# A minibinder against a Caenorhabditis DUF38 domain-containing protein

The target is a DUF38 domain-containing protein from Caenorhabditis.

Target sequence: MRILIALCLVVSLVWSKDPKDSALQKARFILKKMDKALESRNLAQFLKMHDKNFQFQFCKTTGKSVSDLEHVLKTDPYLSQTVVSKHHVSGDPSIPLIEKVGEKQWSFKYDEYLMLKDNVVYRSQGSITFIDDGANSKIIYAEEKCPQKIF

Starting binder: DEDGERSSESFEAILSRFNDEEGFIAAFIAELNEERGGNPDTYIEMLEQVKSKDDLREILEKLLKEEGLSEEYRAFIKFLISRLRN

Structure prediction before any mutation:
């Protein structure tokens, strides 16, 4: 019984031919990995998710490499105090959940909530572009608005 | 569950209905349930049916009854419950 149920689930996943559905699941997985890395302060795991030539615009800070990202993460006052990180793909009905923007390249918008050690919560919004290379997806571009305290 | 749209967009669309404080609480509920290995459909269905702050508070109180939460998470859930009372 369990083997038959598991086989049916696997067969259903294989029969999903919509590349947007597959890319959206990878976007959700990317955000989940980001949350876990940020909450555990695992800088190496977080950096590994990004291409070495990762380009970004976080609030008023720009960067052109994963080394620049590492510097920002080590000096960012919000991330060093974060105890809860929640990112999810934007559900705004006026925009698509995910878009193909190049060969194996997908872009999506997200909402971010960061709770700090003193129970203060910050919100931001941004976008991520990633390369879907099968098992090893990499973030190649991201931008994010300046965080706003919401309580 | 016969509608394919349900499987690809349902929790993002549900989360988008909430703003600011309620949006954080809804996102927190959804992610905490997944991290604990809970059935995501159960909490997503509950969030889909939320019509008031009282509904959201009830979901948080249900979470407090679950075992395996750290004391820090329990205190935080109680804090969120108190904020929903105005």
């Amino acid at each position: 019984m369990r083997i038959l149920i598991a086989l049916c689930l696997v067969v259903s996943l294989v029969w999903s031919k919509d590349p947007k559905d597959s890319a959206l699941q990878k976007a959700r997985f990317i955000l989940k990995k980001m949350d876990k890395a940020l909450e555990s302060r695992n800088l190496a795991q977080f950096l590994k998710m990004h291409d070495k030539n990762f380009q970004f615009q976080f609030c008023k800070t720009t960067g052109k490499s994963v080394s620049d990202l590492e510097h920002v993460l080590k000096t960012d006052p919000y991330l060093s105090q974060t105890v809860v990180s929640k990112h999810h793909v934007s559900g705004d009905p006026s925009i698509p959940l995910i878009e193909k923007v190049g060969e194996k390249q997908w872009s999506f918008k997200y909402d971010e909530y960061l709770m700090l050690k003193d129970n203060v919560v910050y919100r931001s919004q941004g976008s991520i572009t990633f390369i879907d290379d099968g098992a090893n997806s990499k973030i190649i571009y991201a931008e994010e608005k300046c965080p706003q305290k919401i309580f | 569950d016969e509608d394919g749209e349900r499987s690809s967009e349902s929790f993002e669309a549900i989360l988008s209905r909430f703003n600011d404080e309620e949006g954080f609480i809804a996102a927190f509920i959804a992610e905490l349930n997944e991290e604990r290995g809970g059935n995501p459909d159960t909490y997503i269905e509950m969030l889909e049916q939320v019509k008031s702050k009282d509904d959201l508070r009830e979901i948080l109180e249900k979470l407090l009854k679950e075992e395996g939460l750290s004391e820090e998470y329990r205190a935080f859930i109680k804090f969120l419950i108190s904020r929903l009372r105005n």

All structures and binding changes described here were computed by modelling, and none was measured.

## Helices 1 and 2 and their neighbours

The predicted consequence of D20P with R83K was stronger binding, and this variant became the baseline. In the binder's helix 2, Asp20 had formed a salt bridge with target Arg123, whereas proline packed against both Arg123 and Ile150. Binder residue 83 lay against target Phe151 as either arginine or lysine. The proline's packing may have outweighed the lost charge pair, but neither swap was tested alone.

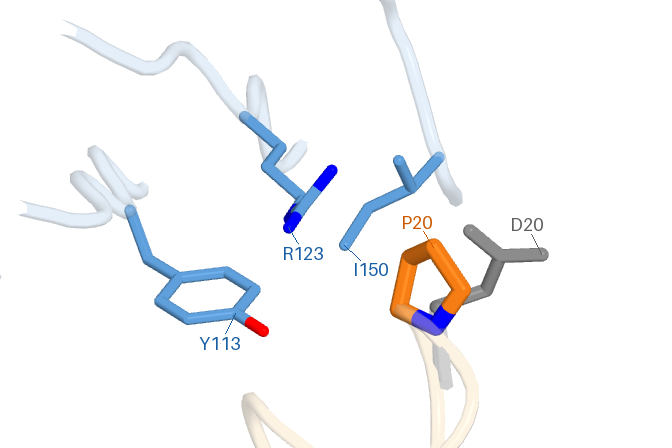
D20P near target Tyr113, Arg123 and Ile150, with the old side chain gray, the new one orange and target residues blue. Throughout, dashed lines are the polar contacts of just the one model drawn; the discussion ignores those that don't recur across predictions.

For S16N with Y43F, the takeaway was far weaker predicted binding, and both were dropped. Ser16, in binder helix 1, had nestled against target Gly91 and hydrogen-bonded to its backbone, while binder Tyr43 had no consistent target contact. The variant could not be placed reliably on the target. Asparagine may have been too bulky beside that loop, though losing the tyrosine hydroxyl could also have disturbed the binder's fold.

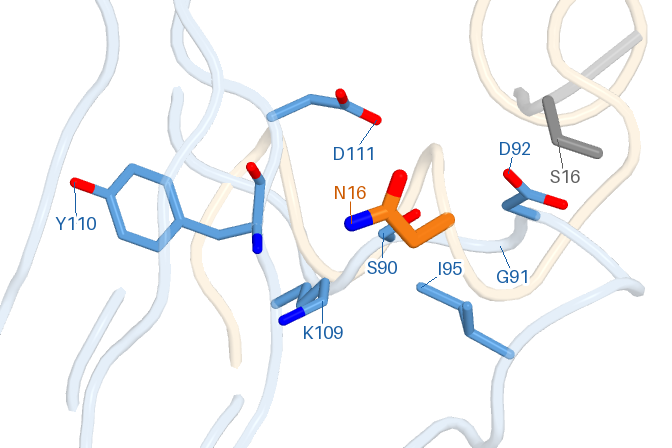
S16N laid onto the earlier design's pose, near target Ser90, Gly91 and Asp92.

## Helices 5 and 2 against the target's strands

F79I strengthened predicted binding and joined the baseline. Both side chains at this helix 5 position rested on target Asn119, but the binder shifted. Its Glu12 now reached target Leu97, its Phe24 reached Lys86, and its Phe76 reached Val83. The smaller isoleucine probably let the whole binder settle into a better fit.

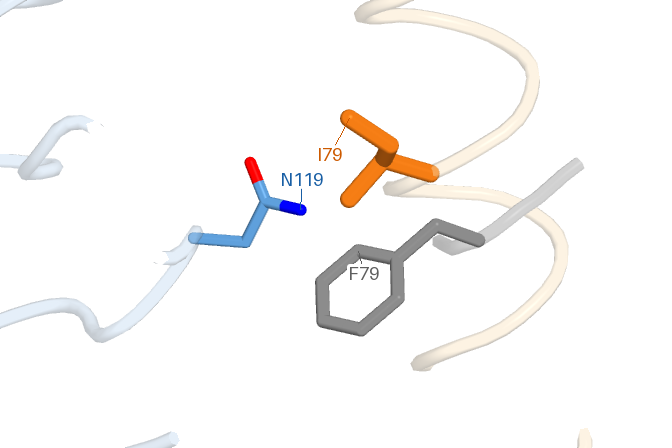
F79I beside target Asn119.

When the binder carried E21W and F24I, its predicted affinity fell, so the baseline stood. Tryptophan added target Ile150 to the Phe151 contact that Glu21 had made. However, binder Phe24 had spanned target Val84, Lys86, Tyr113, Met115, Val121 and Phe151, and isoleucine reached only Tyr113.

The binder moved, picking up contacts around target Lys86 and His88 but losing its Pro20 packing and its Ser16 hydrogen bond. Its Glu31 also came close to the like-charged target Asp35. I suspect the poorly filled hydrophobic patch, although the tryptophan may have contributed.

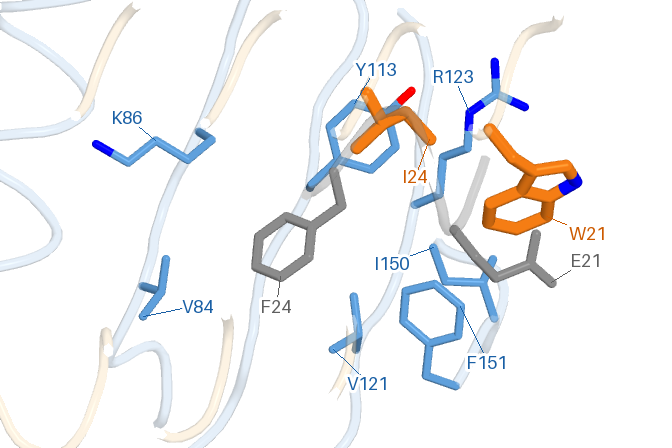
F24I and E21W among target Val84, Lys86, Tyr113, Val121, Ile150 and Phe151.

With F76V, the binder's modelled affinity rose, and the swap was kept. Valine held on to target Val84 and Met115 but gave up Val83, and binder Phe24 lost touch with target Phe151. Those losses do not explain the gain. Perhaps helix 5 simply sat more comfortably with a compact hydrophobic side chain here.

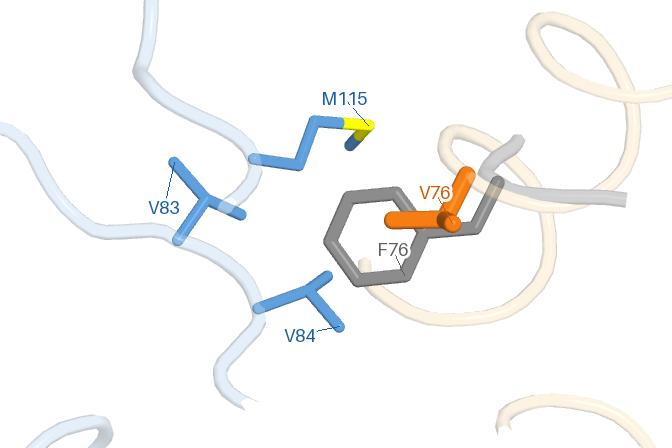
F76V beside target Val83, Val84 and Met115.

Introducing F24M lowered predicted binding, and phenylalanine stayed. Methionine still touched target Val84 and Tyr113 but no longer reached Lys86, Met115 or Val121. A new contact between binder Phe11 and target Arg28 did not make up for this. Since the swap came alone, it suggested that hydrophobicity was insufficient: a narrow, flexible chain apparently could not cover the patch as a broad ring did.

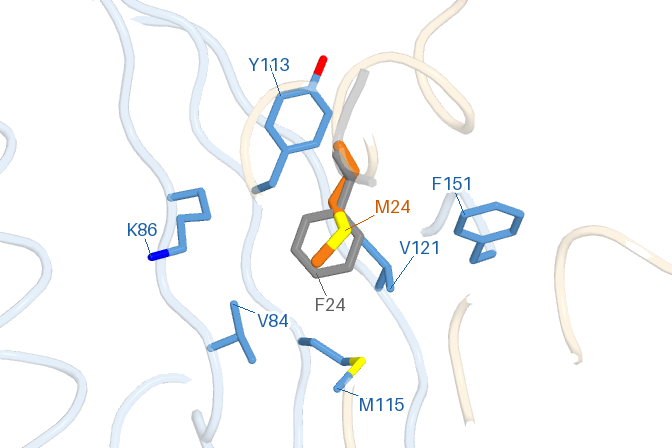
F24M among target Val84, Lys86, Tyr113, Met115, Val121 and Phe151.

## The binder's N-terminus

The computed result of E2K was essentially unchanged binding, and it was not retained. Neither glutamate nor lysine at this binder loop position made a lasting contact with the target, which probably explains why reversing the charge mattered so little.

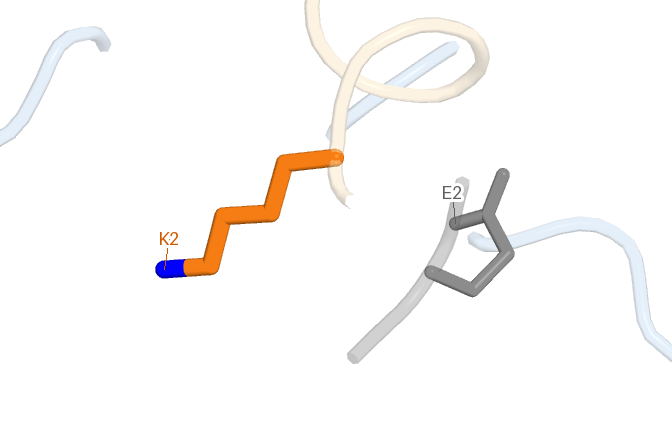
E2K with the old binder laid onto the new pose and no target residue close enough to draw.

## The polar residues of helix 2

The takeaway for E21Q was improved predicted binding, so it entered the baseline. Glutamine preserved the packing on target Phe151 and added a hydrogen bond to the backbone of Ile150, while binder Phe24 regained its contact with Phe151. An amide can donate a hydrogen bond to a backbone carbonyl, which a charged carboxylate cannot. Removing a negative charge near the target's C-terminus may also have helped.

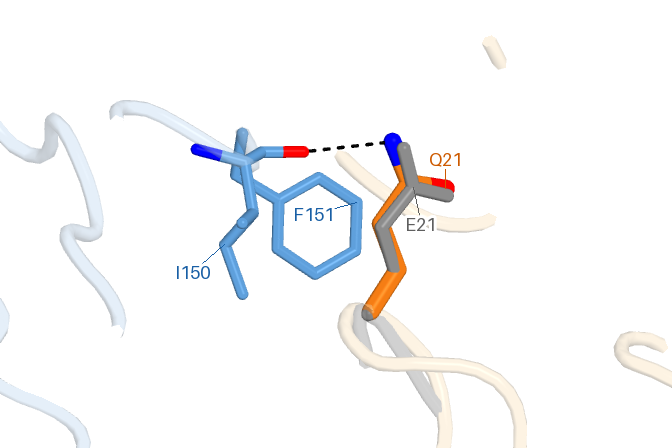
E21Q beside target Ile150 and Phe151.

E35D left modelled binding about the same and was set aside. Binder Glu35 had paired with target Lys36, and the shorter aspartate paired with Lys32 instead. These lysines lie a turn apart on a target helix, so one salt bridge seems to have stood in for the other.

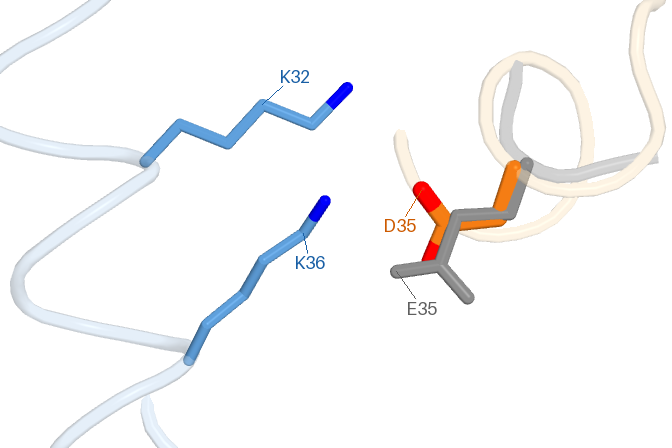
E35D beside target Lys32 and Lys36.

Once the binder carried E31D and L32A, its predicted affinity rose, and both swaps went forward. Binder Glu31 had packed against target Lys86 and formed a salt bridge with it, but also sat close to target Asp35. Aspartate kept the lysine interactions without that close approach of like charges.

Binder residue 32 had no stable target contact as leucine or alanine, though nearby Phe28 gained packing on target Val84. Reduced repulsion is a plausible explanation, but an indirect effect of the alanine cannot be separated from it.

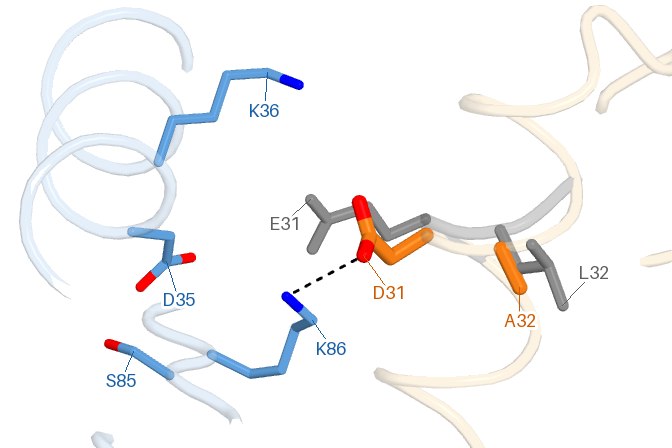
E31D and L32A near target Asp35, Lys36, Ser85 and Lys86.

## Helix 1 and the loop before it

The swap E12I modified helix 1, and the modelled affinity fell, leaving the baseline as it was. Binder Glu12 had formed a salt bridge with target Arg28 while packing on Val89. Isoleucine packed on Val89 and Leu97 but could not pair with the arginine. Although binder Ser8 came against Arg28, Ser16 lost its hydrogen bond to target Gly91. The added hydrophobic contact apparently did not repay the polar losses.

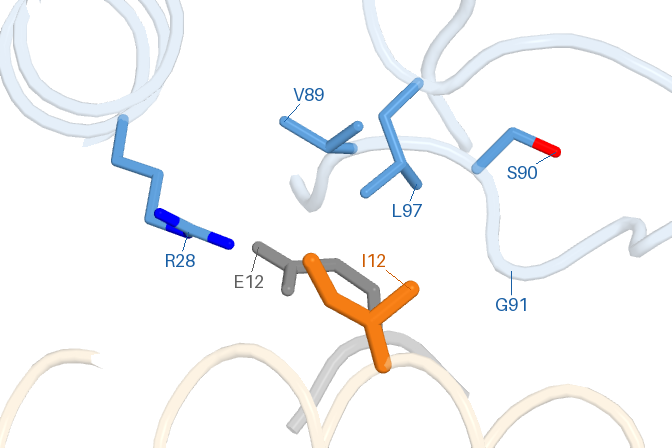
E12I among target Arg28, Val89, Gly91 and Leu97.

Introducing S8T left predicted binding intact, and the baseline kept its serine. Neither residue engaged the target consistently from this binder loop, so the extra methyl group presumably had little to act on.

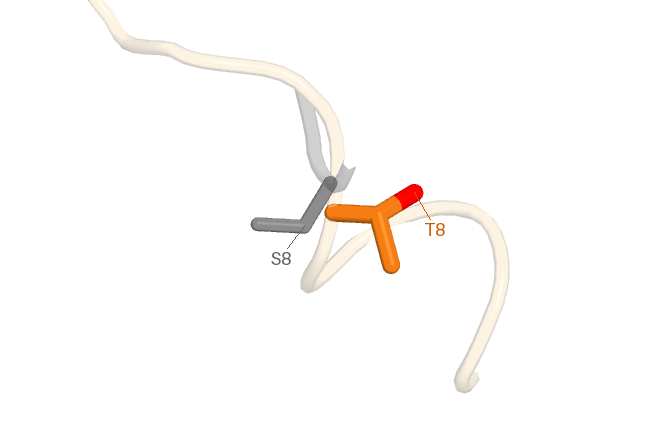
S8T, with no target residue close enough to draw.

## The hydrophobic patch and its margins

The predicted consequence of A13S with F24H was a large loss of binding, and the pair was discarded. Binder Ala13 had only grazed target Gly91, whereas Phe24 had covered target Val84, Tyr113, Met115 and Val121. No dependable binding arrangement emerged for the variant. Histidine is aromatic but smaller and more polar, and probably suited this patch poorly. That would fit the other replacements of Phe24, though the serine's share remains unknown.

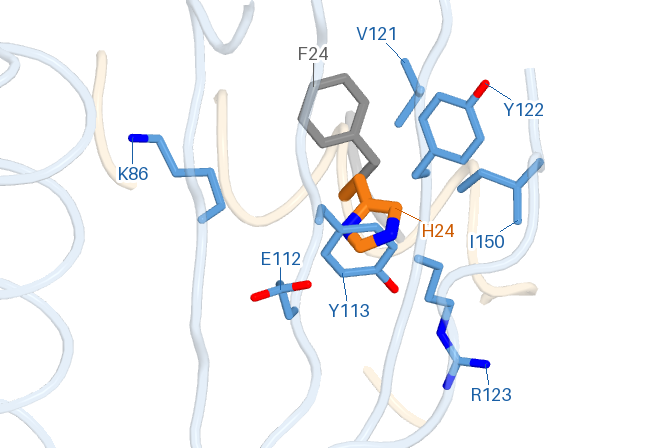
F24H laid onto the earlier design's pose, near target Lys86, Tyr113, Val121 and Arg123.

For S8T with E72K, the takeaway was that predicted binding held steady, and neither was adopted. Binder Thr8 again made no regular contact. In helix 5, Glu72 had none either, but lysine formed a salt bridge with target Glu39, packed on Val83 and hydrogen-bonded to its backbone. Why these additions brought no clear benefit was not evident from the contacts.

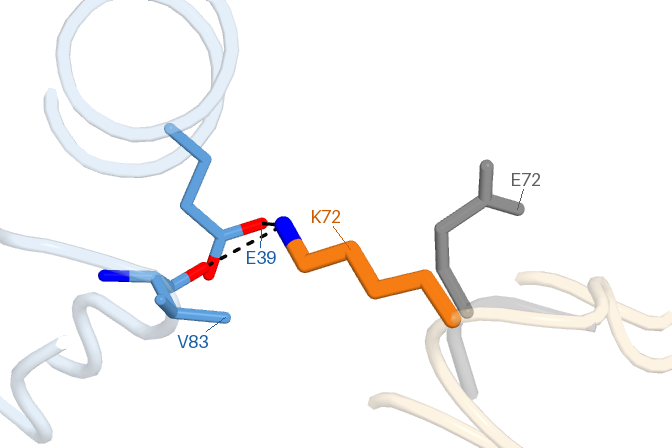
E72K beside target Glu39 and Val83.

## The acidic residues facing target Arg28 and Lys32

E12I with E34Q weakened predicted binding, and the baseline was unchanged. Binder Ile12 packed on target Leu97, without the glutamate's Arg28 salt bridge or Val89 contact, and the hydrogen bond from binder Ser16 to target Gly91 disappeared again. Binder Gln34 only brushed target Lys32, with which Glu34 had formed a salt bridge, but binder Glu35 took over that pairing. Because E12I was already unfavourable alone, this variant said little about E34Q.

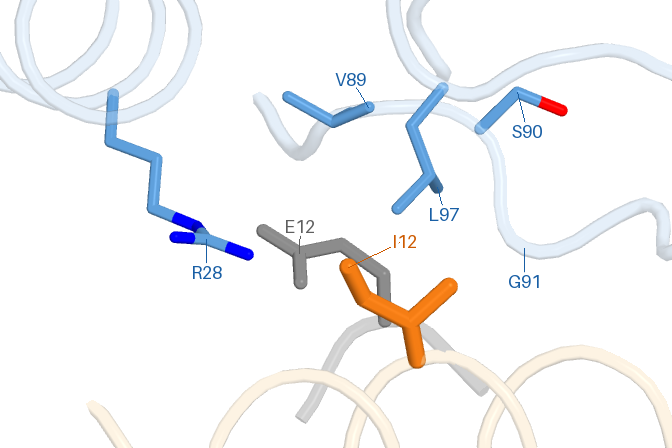
E12I near target Arg28, Val89, Gly91 and Leu97.

When the binder carried E12S, its computed affinity fell, so glutamate remained. Serine hydrogen-bonded to target Arg28 and the backbone of Val89, and the backbone of binder Ser8 also bonded to Arg28. These neutral interactions apparently could not replace the glutamate's salt bridge and packing. Since both a hydrophobic and a small polar replacement fared worse, the negative charge was probably what counted most.

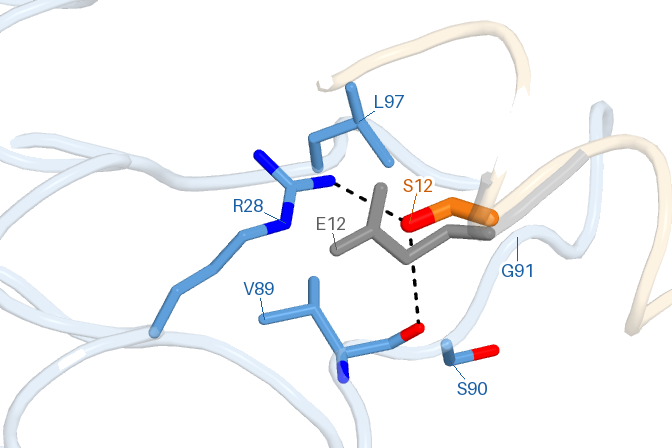
E12S near target Arg28, Val89 and Gly91.

## Helix 2 beside the target's C-terminus

With Q21P and G23A, the binder's predicted affinity fell sharply, and neither swap was kept. Binder Gln21 had hydrogen-bonded to the backbone of target Ile150 and packed on Phe151, while Gly23 had lightly touched target Tyr113. The variant yielded no trustworthy placement. Proline cannot donate that hydrogen bond and, directly after Pro20, may have distorted the helix. The alanine's methyl group could also have crowded Tyr113, so the cause remained unresolved.

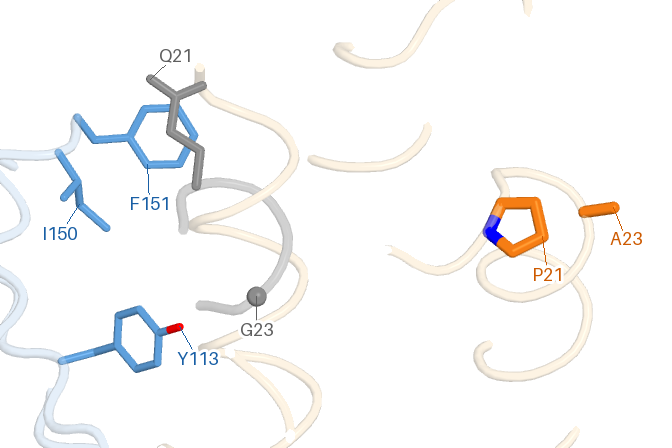
Q21P and G23A laid onto the earlier design's pose, near target Tyr113, Ile150 and Phe151.

## What this target wants from a binder

The best design carried D20P, E21Q, E31D, L32A, F76V, F79I and R83K. It had a confidently modelled interface and was predicted to bind far better than the starting binder.

Final binder: DEDGERSSESFEAILSRFNPQEGFIAAFIADANEERGGNPDTYIEMLEQVKSKDDLREILEKLLKEEGLSEEYRAVIKILISKLRN

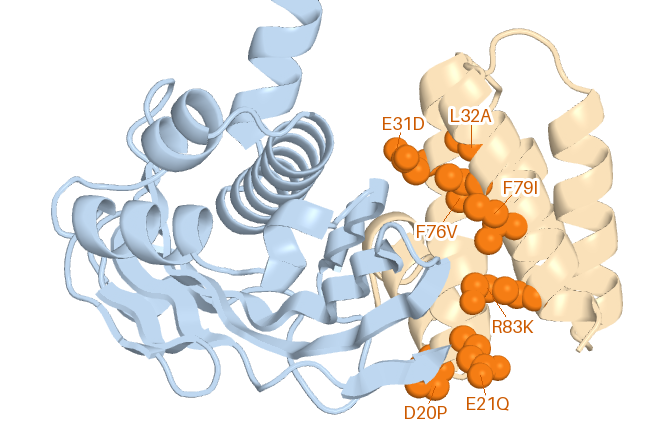
The final complex, with the target pale blue, the binder pale orange and side chains that differ from the start as orange spheres.

The predictions favoured a broad, nonpolar ring at binder position 24, covering target Val84, Tyr113, Met115 and Val121. Beside it, helix 5 did better with compact hydrophobic residues: Val76 on target Val84 and Met115, and Ile79 on Met115 and Asn119. Near the target's C-terminus, the models preferred a neutral hydrogen-bond donor, binder Gln21, against Ile150 and Phe151. Binder Pro20, on target Arg123 and Ile150, and Lys83, on target Asn119 and Phe151, were supported only as a pair.

Around this core, the predictions favoured acids facing the target's basic residues. Binder Glu12 paired with Arg28, and the short Asp31, introduced together with Ala32, reached Lys86 while avoiding target Asp35. Binder Glu34 and Glu35 met target Lys32 and Lys36, with either acid tolerated at position 35. In helix 1, Leu15 rested on target His88 and the small Ser16 bonded to the backbone of Gly91.

The models argued against narrowing the side chain at binder position 24 or removing the charge at position 12. A polar ring at 24, a larger residue at 16 and proline at 21 also looked risky, although each came with another swap. The swaps tried at binder positions 2, 8 and 72 made little predicted difference.